# Mutations in a nanobody against a polymerase nucleotidyl transferase domain-containing protein

The target is a polymerase nucleotidyl transferase domain-containing protein.

Target sequence: MSTVRVTYFDKEAVHRALQEYVHALVERHPELEEVVLFGSLVTGTPVPGSDVDLLLILRESDRPFLERIARFLPSRFPVDVDVFPYTRAEIERMTADRNWLVCSALRTGRTLFRRSA

Starting nanobody (VHH) sequence: ELQLVESGGGLVQAGGSLTVSCAASGDISNIFFMGWSRQAPGKERELVAEITFNGTTDYADTVKGRFTISRDNAKNTLYLQMNSLKPEDTAMYYCAADTLSGIGVLEDHWGQGTQVTVSG

Co-folded model of the target and the binder:
């Protein structure tokens, strides 16, 4: 008889961690204009331990993309998290080029934060 | 269980104002988004306004500048202040909340609705 192990998604921990993380990002990064939650958490039926996918829309950046990722990634998070820190200009170009990731995130994503005008 | 109860609907003259309320109770700890949607007879339900757990608001183009969503966290109550009302705002207004479930997806919860009728 095989034993089925069920790994529970700790929804309270993820909710708290996302709230704290977004708050910290907004305070640390004045260039951050929007945070968009996308991927399986929004569109699919993820299994416990599913990734959190975040599109981070920056007004501008002098840093290469890989350096931006390192600056925005959280040091601790209860589930895997992927961040995609693109500038407005990069988003416009990627949308015009029909980049799958950006187009999907913009079509199906849910905005967690938008900086006041 | 999460319960959402709307109130404050009614009949109002065109150009008037009305505030509808949504009281949230029960399992409220994992709400990511709350909002208002509306459905007029013969039409699809449409999102009117939304507010996130960190206070970011978003509005349908048809109501921007006229409607204001807000939330009283101490009372767990969501509000929609509707100004400059038009006959086309006539609809059943539904409170909605999206919560993070134990299986790692957002789940929709809906109230029963409150009718807003704009005459004139």
């Amino acid at each position: 008889m095989s034993t089925v192990r069920v790994t529970y998604f700790d929804k309270e921990a993820v909710h708290r961690a996302l709230q704290e993380y977004v708050h910290a990002l907004v305070e640390r990064h004045p260039e951050l204009e929007e945070v968009v939650l996308f991927g399986s958490l929004v569109t699919g039926t993820p299994v416990p331990g599913s990734d959190v996918d975040l599109l981070l829309i920056l007004r501008e950046s002098d840093r290469p993309f890989l350096e931006r990722i390192a600056r925005f990634l959280p040091s601790r998070f209860p589930v895997d998290v992927d961040v995609f820190p693109y500038t407005r200009a990069e988003i416009e170009r990627m949308t015009a080029d029909r980049n799958w990731l950006v187009c999907s995130a913009l079509r199906t994503g849910r905005t967690l934060f938008r900086r006041s005008a | 269980e999460l319960q959402l109860v709307e109130s404050g609907g009614g009949l109002v003259q065109a150009g008037g104002s009305l505030t509808v309320s949504c009281a949230a109770s029960g399992d409220i700890s994992n709400i990511f988004f709350m909002g208002w949607s509306r459905q007029a007879p013969g039409k699809e339900r449409e999102l009117v306004a939304e507010i996130t757990f960190n206070g970011t608001t978003d509005y349908a183009d048809t109501v921007k500048g006229r409607f204001t969503i807000s939330r009283d966290n101490a009372k767990n109550t969501l509000y929609l202040q509707m100004n400059s009302l038009k006959p086309e705002d006539t609809a059943m207004y539904y409170c909605a909340a999206d919560t993070l479930s134990g299986i790692g997806v957002l789940e929709d919860h809906w109230g029963q609705g409150t009718q807003v009728t704009v005459s004139g």

Binding was not measured; all structures and outcomes described here are computed predictions.

## Design 1: N30A

Binder N30, in CDR1, rests against target K11 and E12 (numbering is sequential along each chain). Relative to the starting design, N30A is predicted to bind more strongly, and it becomes the running best.

Alanine keeps the K11 contact, while binder S29 now hydrogen-bonds to target E12 and binder L106 meets target V42. The smaller side chain may let CDR1 settle more favorably against the target helix.

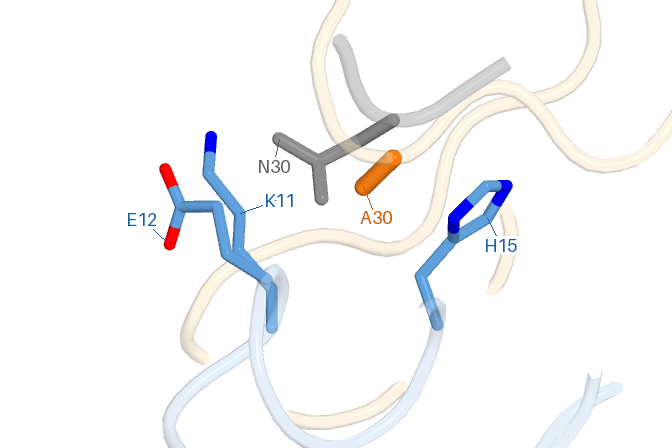
N30A beside target K11, E12 and H15, with the old side chain in gray, the new one in orange and target residues in blue. In every panel, a dashed line is a polar contact in that particular model; the description keeps to bonds found in a majority of the models.

## Design 2: D27Q

Binder D27, in CDR1, forms a salt bridge with target K11 but lies near the like charge of target E12. The modelled effect of D27Q is a probable loss in affinity, so D27 stays.

Glutamine only grazes K11, and binder N54 loses its contact with target F113. The salt bridge appears to be worth more than relief from the nearby repulsion.

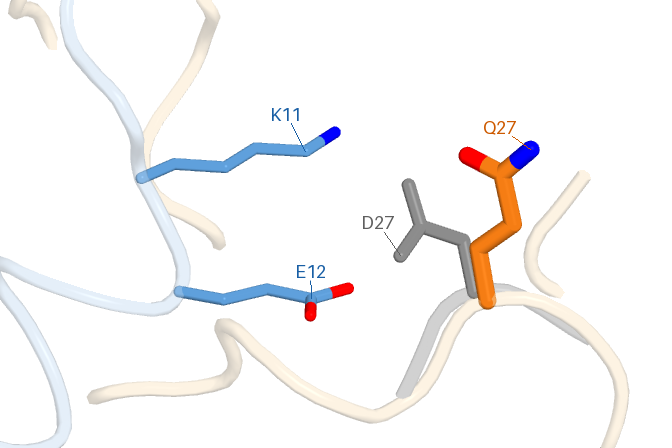
D27Q with target K11 and E12.

## Design 3: G104T

Binder G104, in CDR3, makes only glancing contact with target F9, S40 and L41. G104T is predicted to weaken affinity greatly and is not kept.

The variant cannot be placed reliably on the target, so contacts do not explain the result. One possibility is that a polar side chain branched close to the backbone suits this part of the loop poorly.

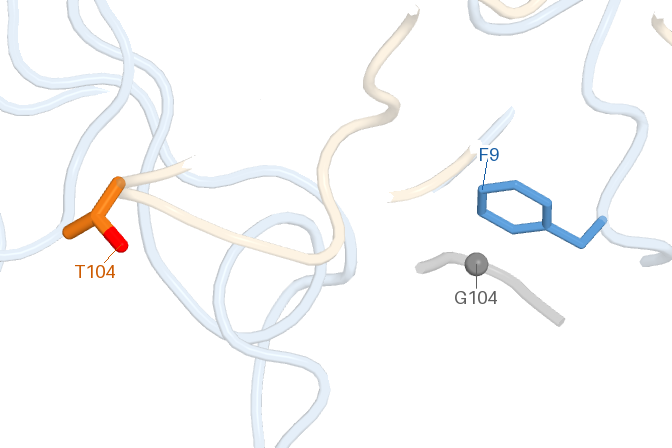
G104T laid onto the earlier design's pose, near target F9.

## Design 4: T52S

Binder T52, in CDR2, lies against target L112 and hydrogen-bonds to its backbone. According to the model, T52S probably enhances recognition of the target, and it joins N30A in the running best.

Serine preserves both interactions. Binder T56 replaces binder N54 as a hydrogen-bond partner of the L112 backbone, and binder F33 reaches target T111, although binder N54 and L106 ease away from target F113 and V42, respectively. Removing the methyl group while keeping the hydroxyl may let CDR2 fit the target strand better.

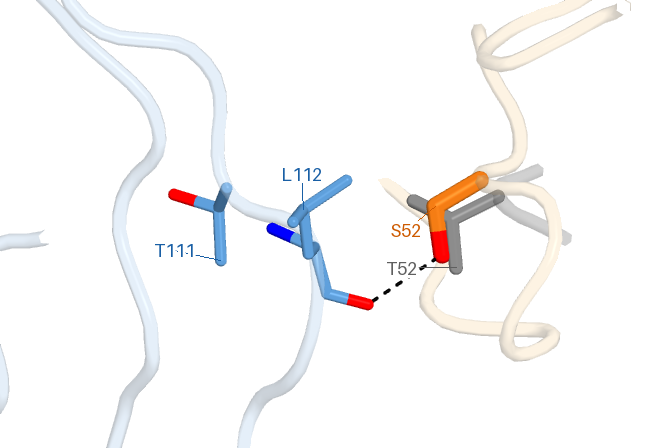
T52S with target T111 and L112.

## Design 5: A30G/V105T

Binder A30 contacts target K11, and binder V105, in CDR3, contacts target G44. Against the running best, A30G/V105T is computed to bind more weakly, and neither mutation is retained.

Glycine gives up K11 and merely brushes target H15, whereas threonine keeps G44 and adds target P46. Either a looser CDR1 or added polarity in CDR3 could be responsible; this design does not separate them.

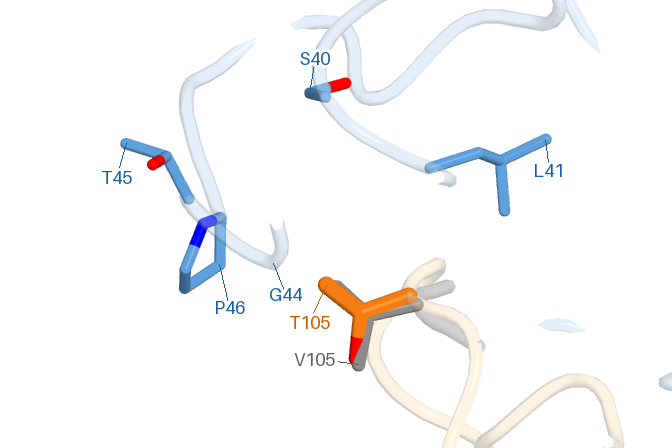
V105T with target S40, L41, G44, T45 and P46.

## Design 6: F33E

Binder F33, in CDR1, lies across target R110, T111 and L112. The prediction for F33E points to a large loss in affinity, and F33 is kept.

No dependable binding geometry emerges. Glutamate could in principle pair with R110, but it removes a broad nonpolar surface and adds charge where binder E50 and D98 already engage that arginine, which may explain the loss.

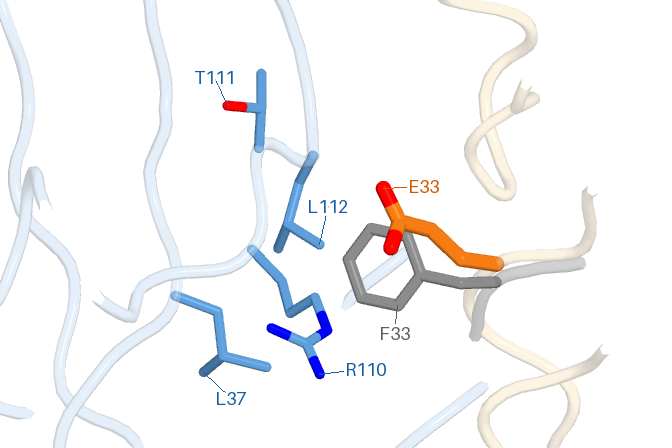
F33E with target L37, R110, T111 and L112.

## Design 7: S101E

Binder S101, in CDR3, lightly touches target F9 and K11. S101E is expected to weaken affinity sharply and is set aside.

Glutamate does form a salt bridge with K11, and binder I103 gains contacts with target F9 and D51. However, binder V105 leaves target G44, and the backbone hydrogen bond between binder L106 and target L41 disappears. The new charge pair seems to come at the cost of the loop's existing fit.

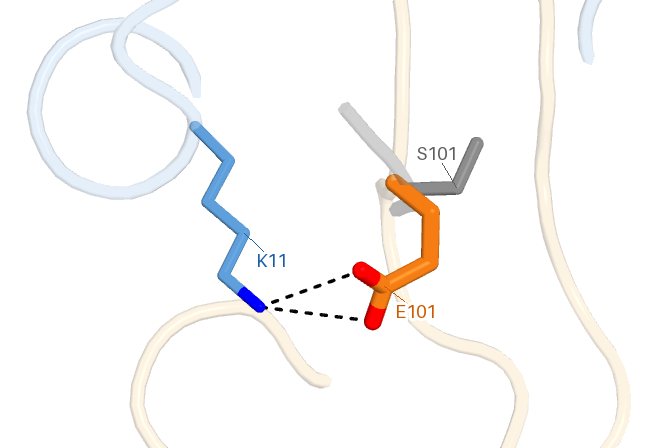
S101E with target K11.

## Design 8: L100V/G104E

Binder L100, in CDR3, nestles among target F9, K11, V14 and L41, while binder G104 skims F9 and L41. In the model, L100V/G104E probably impairs recognition severely, and both mutations are dropped.

The complex is too uncertain to assign contacts. Valine may be too short for the space leucine fills, and glutamate may be unwelcome near nonpolar residues and target D51, but neither effect is isolated.

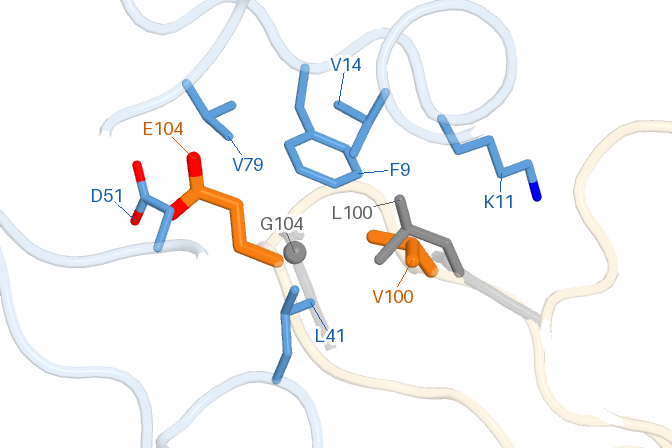
L100V/G104E with target F9, K11, V14, L41, D51 and V79.

## Design 9: L106N

Binder L106, in CDR3, sits against target L41, and their backbones share a hydrogen bond. Compared with the running best, L106N is predicted to bind far more weakly, so leucine remains.

The model finds no convincing placement. Asparagine could make the same backbone bond, which suggests that the nonpolar leucine side chain helps hold this segment in position.

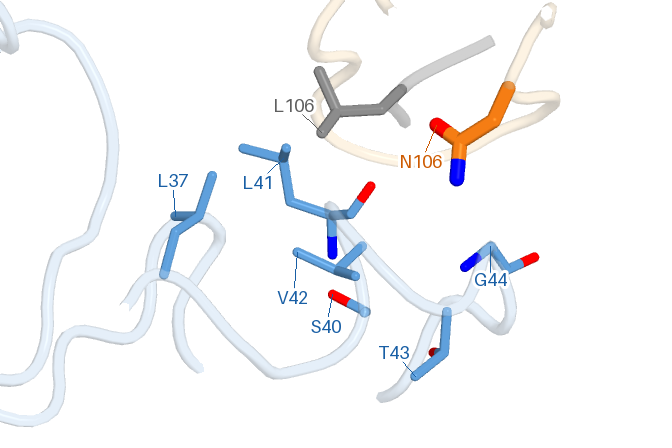
L106N laid onto the earlier design's pose, with target L37, S40, L41, V42, T43 and G44.

## Design 10: D27Y

Binder D27 pairs with the positive charge of target K11, close to target E12. The computed result for D27Y is a probable loss in affinity, and the running best stands.

Tyrosine lies against both residues and hydrogen-bonds to E12, but the salt bridge is gone. As with glutamine, a neutral side chain apparently cannot replace the charge pair, even when it touches more of the target.

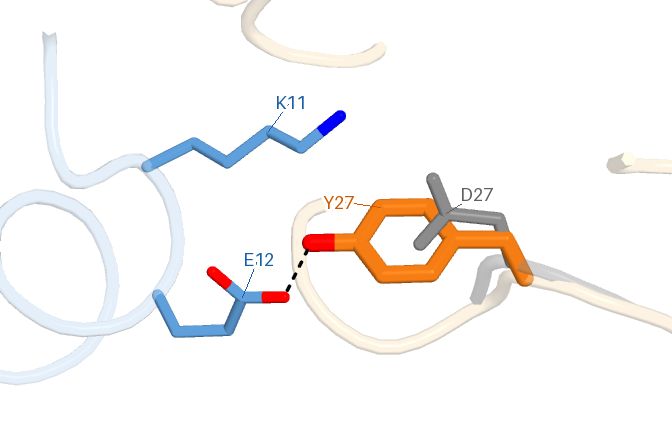
D27Y with target K11 and E12.

## Design 11: L100Y

Binder L100 occupies the largely nonpolar patch formed by target F9, K11, V14 and L41. L100Y is predicted to weaken affinity and is not adopted.

Tyrosine touches the same residues, and binder F33 gains target L37, so the contacts offer no clear explanation. The patch may suit the shape of leucine better than a flat ring with a polar tip.

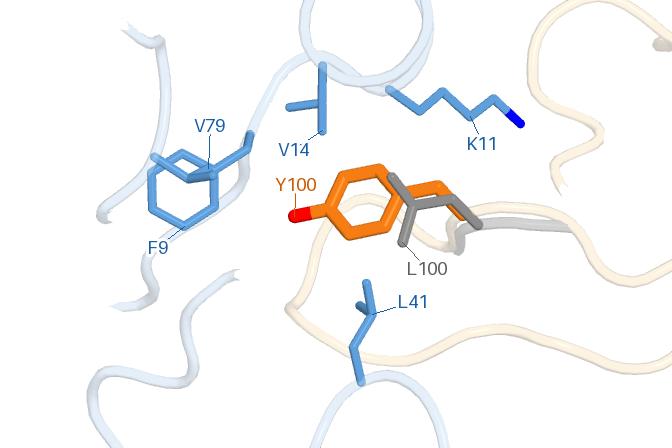
L100Y with target F9, K11, V14, L41 and V79.

## Design 12: F53H/T57Q

In CDR2, binder F53 presses against target H15, L18, Q19 and L112, while binder T57 scarcely reaches target R114. By the model's estimate, F53H/T57Q greatly impairs recognition, and the pair is discarded.

No reliable arrangement is obtained. A more polar ring between the target helix and strand is a plausible cause, although a contribution from T57Q cannot be excluded.

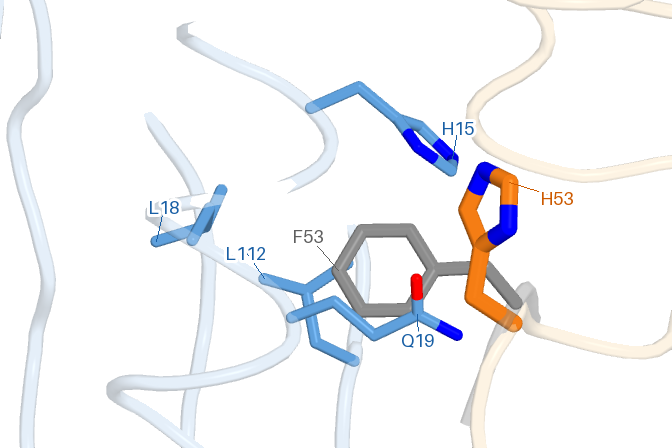
F53H laid onto the earlier design's pose, with target H15, L18, Q19 and L112.

## Design 13: D27G/F53Y

Binder D27 supplies the salt bridge to target K11, and binder F53 spans target H15, L18, Q19 and L112. Predicted binding of D27G/F53Y is far weaker than that of the running best, which is unchanged.

The binder's position is again uncertain. Glycine removes the charge, and tyrosine may push a hydroxyl into a snug site; the share due to each is unknown.

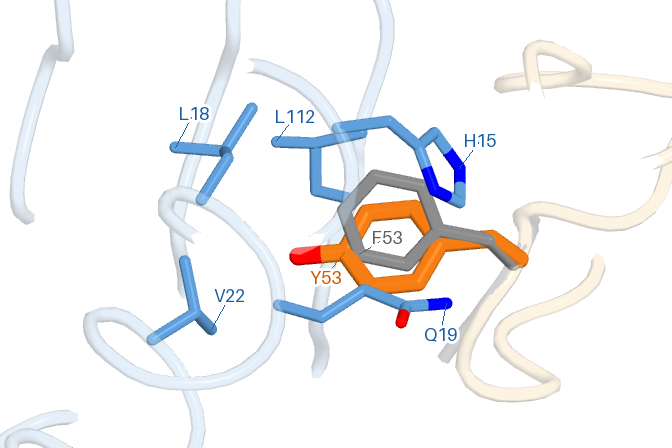
F53Y with target H15, L18, Q19, V22 and L112.

## Design 14: D27Y/A30K

Binder D27 and A30 both engage target K11, by a salt bridge and by packing, respectively. The modelled outcome of D27Y/A30K is a large loss in affinity, and neither mutation is kept.

Lysine forms a salt bridge with target E12, but tyrosine finds no stable partner. Binder S29 no longer packs against E12, nor binder L106 against target L41. Because D27Y alone costs less, A30K appears to add to the penalty, perhaps through bulk or repulsion from K11.

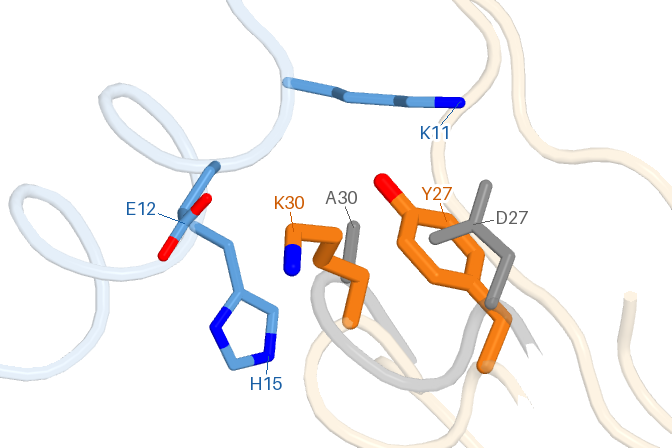
D27Y/A30K with target K11, E12 and H15.

## Design 15: S29R/G104L

Binder S29, in CDR1, touches and hydrogen-bonds to target E12, while binder G104 grazes target F9 and L41. S29R/G104L is predicted to leave affinity about as it is and is not carried forward.

Arginine makes a salt bridge with E12 and a backbone hydrogen bond to target H15. Leucine reaches target F9, V14, D51 and V79, while binder L100 loses F9. Position 104 can evidently hold a larger side chain, but the added contacts bring no net benefit, and the two mutations may offset each other.

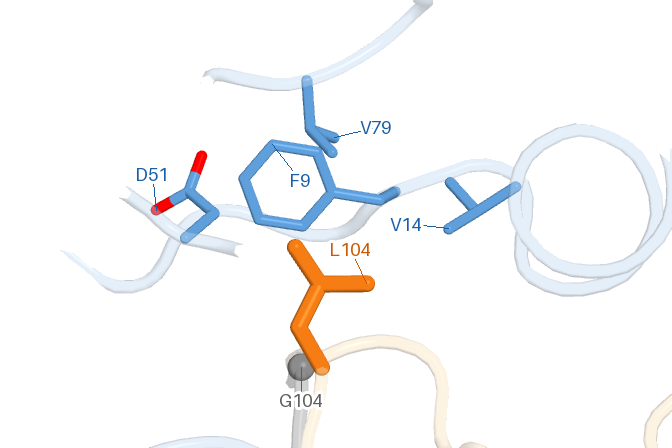
G104L with target F9, V14, D51 and V79.

## Design 16: A30G

Binder A30 rests against target K11. According to the model, A30G probably impairs recognition, so alanine stays.

Glycine loses K11 and only brushes target H15, as in design 5, whose decline therefore need not involve V105T. The alanine methyl group probably provides useful packing and restrains the loop without crowding it.

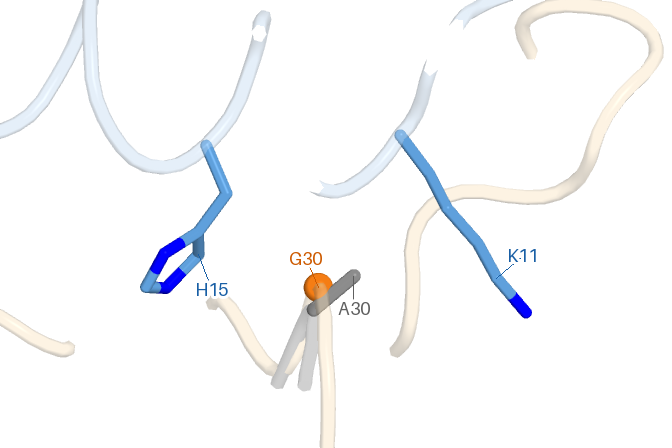
A30G with target K11 and H15.

## Design 17: N54V/G104L

Binder N54, in CDR2, has marginal contact with target V22, L112 and F113, as binder G104 does with target F9 and L41. Against the running best, N54V/G104L is predicted to bind more strongly, and both mutations are carried forward.

Valine packs against V22 and F113. Leucine contacts target F9, D51 and V79, while binder L100 again gives up F9. Better coverage of nonpolar surface is the likely reason. The contrast with design 15 hints at a role for N54V, but neither mutation is tested alone.

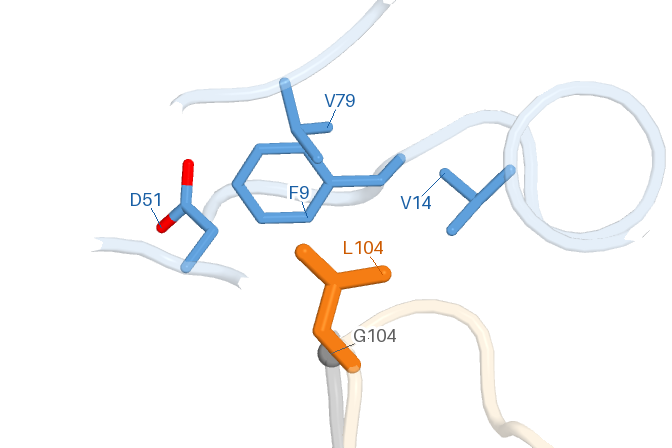
G104L with target F9, V14, D51 and V79.

## Design 18: S52Y

Binder S52 sits against target L112 and hydrogen-bonds to its backbone. The prediction for S52Y is a large loss in affinity, and serine is retained.

Tyrosine contacts target T111, L112 and R114 and hydrogen-bonds to R114, while the binder F53 backbone gains bonds to target Q19 and L112. However, the serine's hydrogen bond is lost, as are binder E50's salt bridge to target R110 and binder T56's bonds to the L112 and R114 backbone. The ring probably forces CDR2 to shift along the strand.

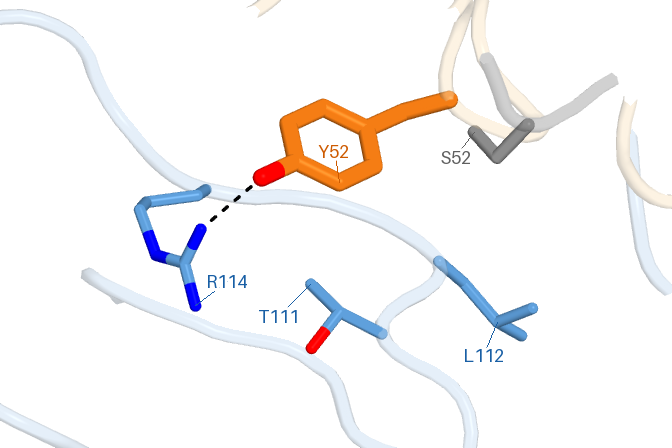
S52Y with target T111, L112 and R114.

## Design 19: F33E

In the running best, which now includes N54V/G104L, binder F33 still covers target R110, T111 and L112. F33E is again predicted to weaken affinity greatly and is rejected.

Glutamate hardly reaches R110 and T111. Despite some new contacts nearby, binder E50 loses its salt bridge to R110, and binder S52 and T56 lose interactions with L112. The aromatic ring appears to support the neighboring polar contacts as well as providing its own packing.

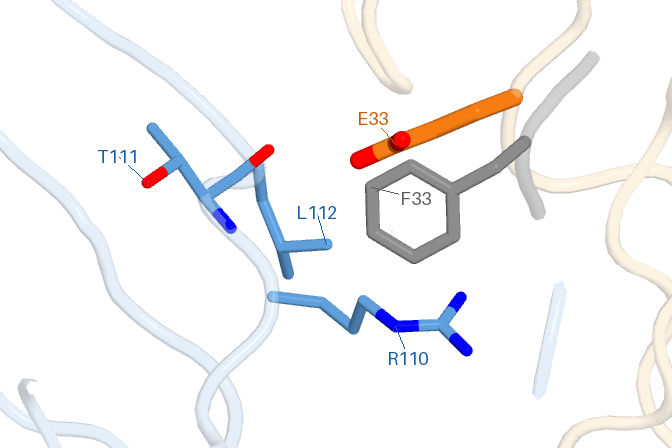
F33E with target R110, T111 and L112.

## Final design: N30A/T52S/N54V/G104L

Design 17 is the best overall. It is predicted to bind far more strongly than the starting nanobody, and its interface is modelled with confidence.

Final sequence: ELQLVESGGGLVQAGGSLTVSCAASGDISAIFFMGWSRQAPGKERELVAEISFVGTTDYADTVKGRFTISRDNAKNTLYLQMNSLKPEDTAMYYCAADTLSGILVLEDHWGQGTQVTVSG

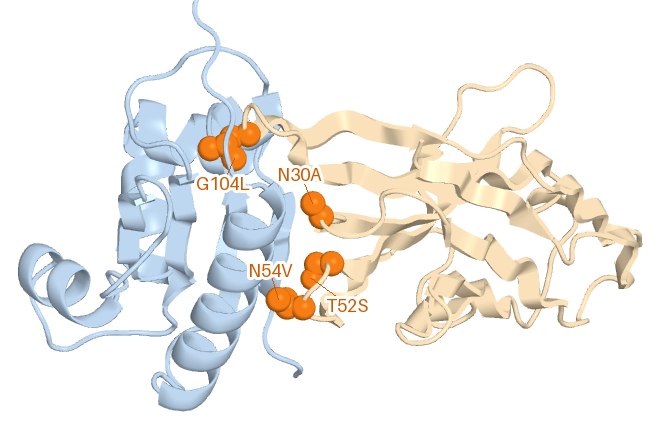
The whole final complex, with the target in pale blue, the binder in pale orange and side chains that differ from the start as orange spheres.

The predictions favor a nonpolar center: binder F33 on the target strand at R110 to L112, F53 between target L112 and the helix, and L100 and L106 around target L41. Valine at binder position 54 and leucine at 104, favored as a pair, extend this surface toward target V22 and F113 and toward target F9 and V79.

Around that center, they favor acidic binder residues facing basic target residues: D27 with K11, E50 and D98 with R110, and D58 with R114, although only D27 is probed by mutation. Small side chains suit binder positions 30 and 52, with alanine against target K11 and serine bonded to the target L112 backbone.

The predictions argue against polar or charged replacements in the nonpolar center, a neutral residue at binder position 27, glycine at 30, a bulky ring at 52 or 100, and threonine at 104. They also disfavor gaining a salt bridge or hydrogen bond at the expense of the existing bonds to the target backbone at L41, L112 and R114.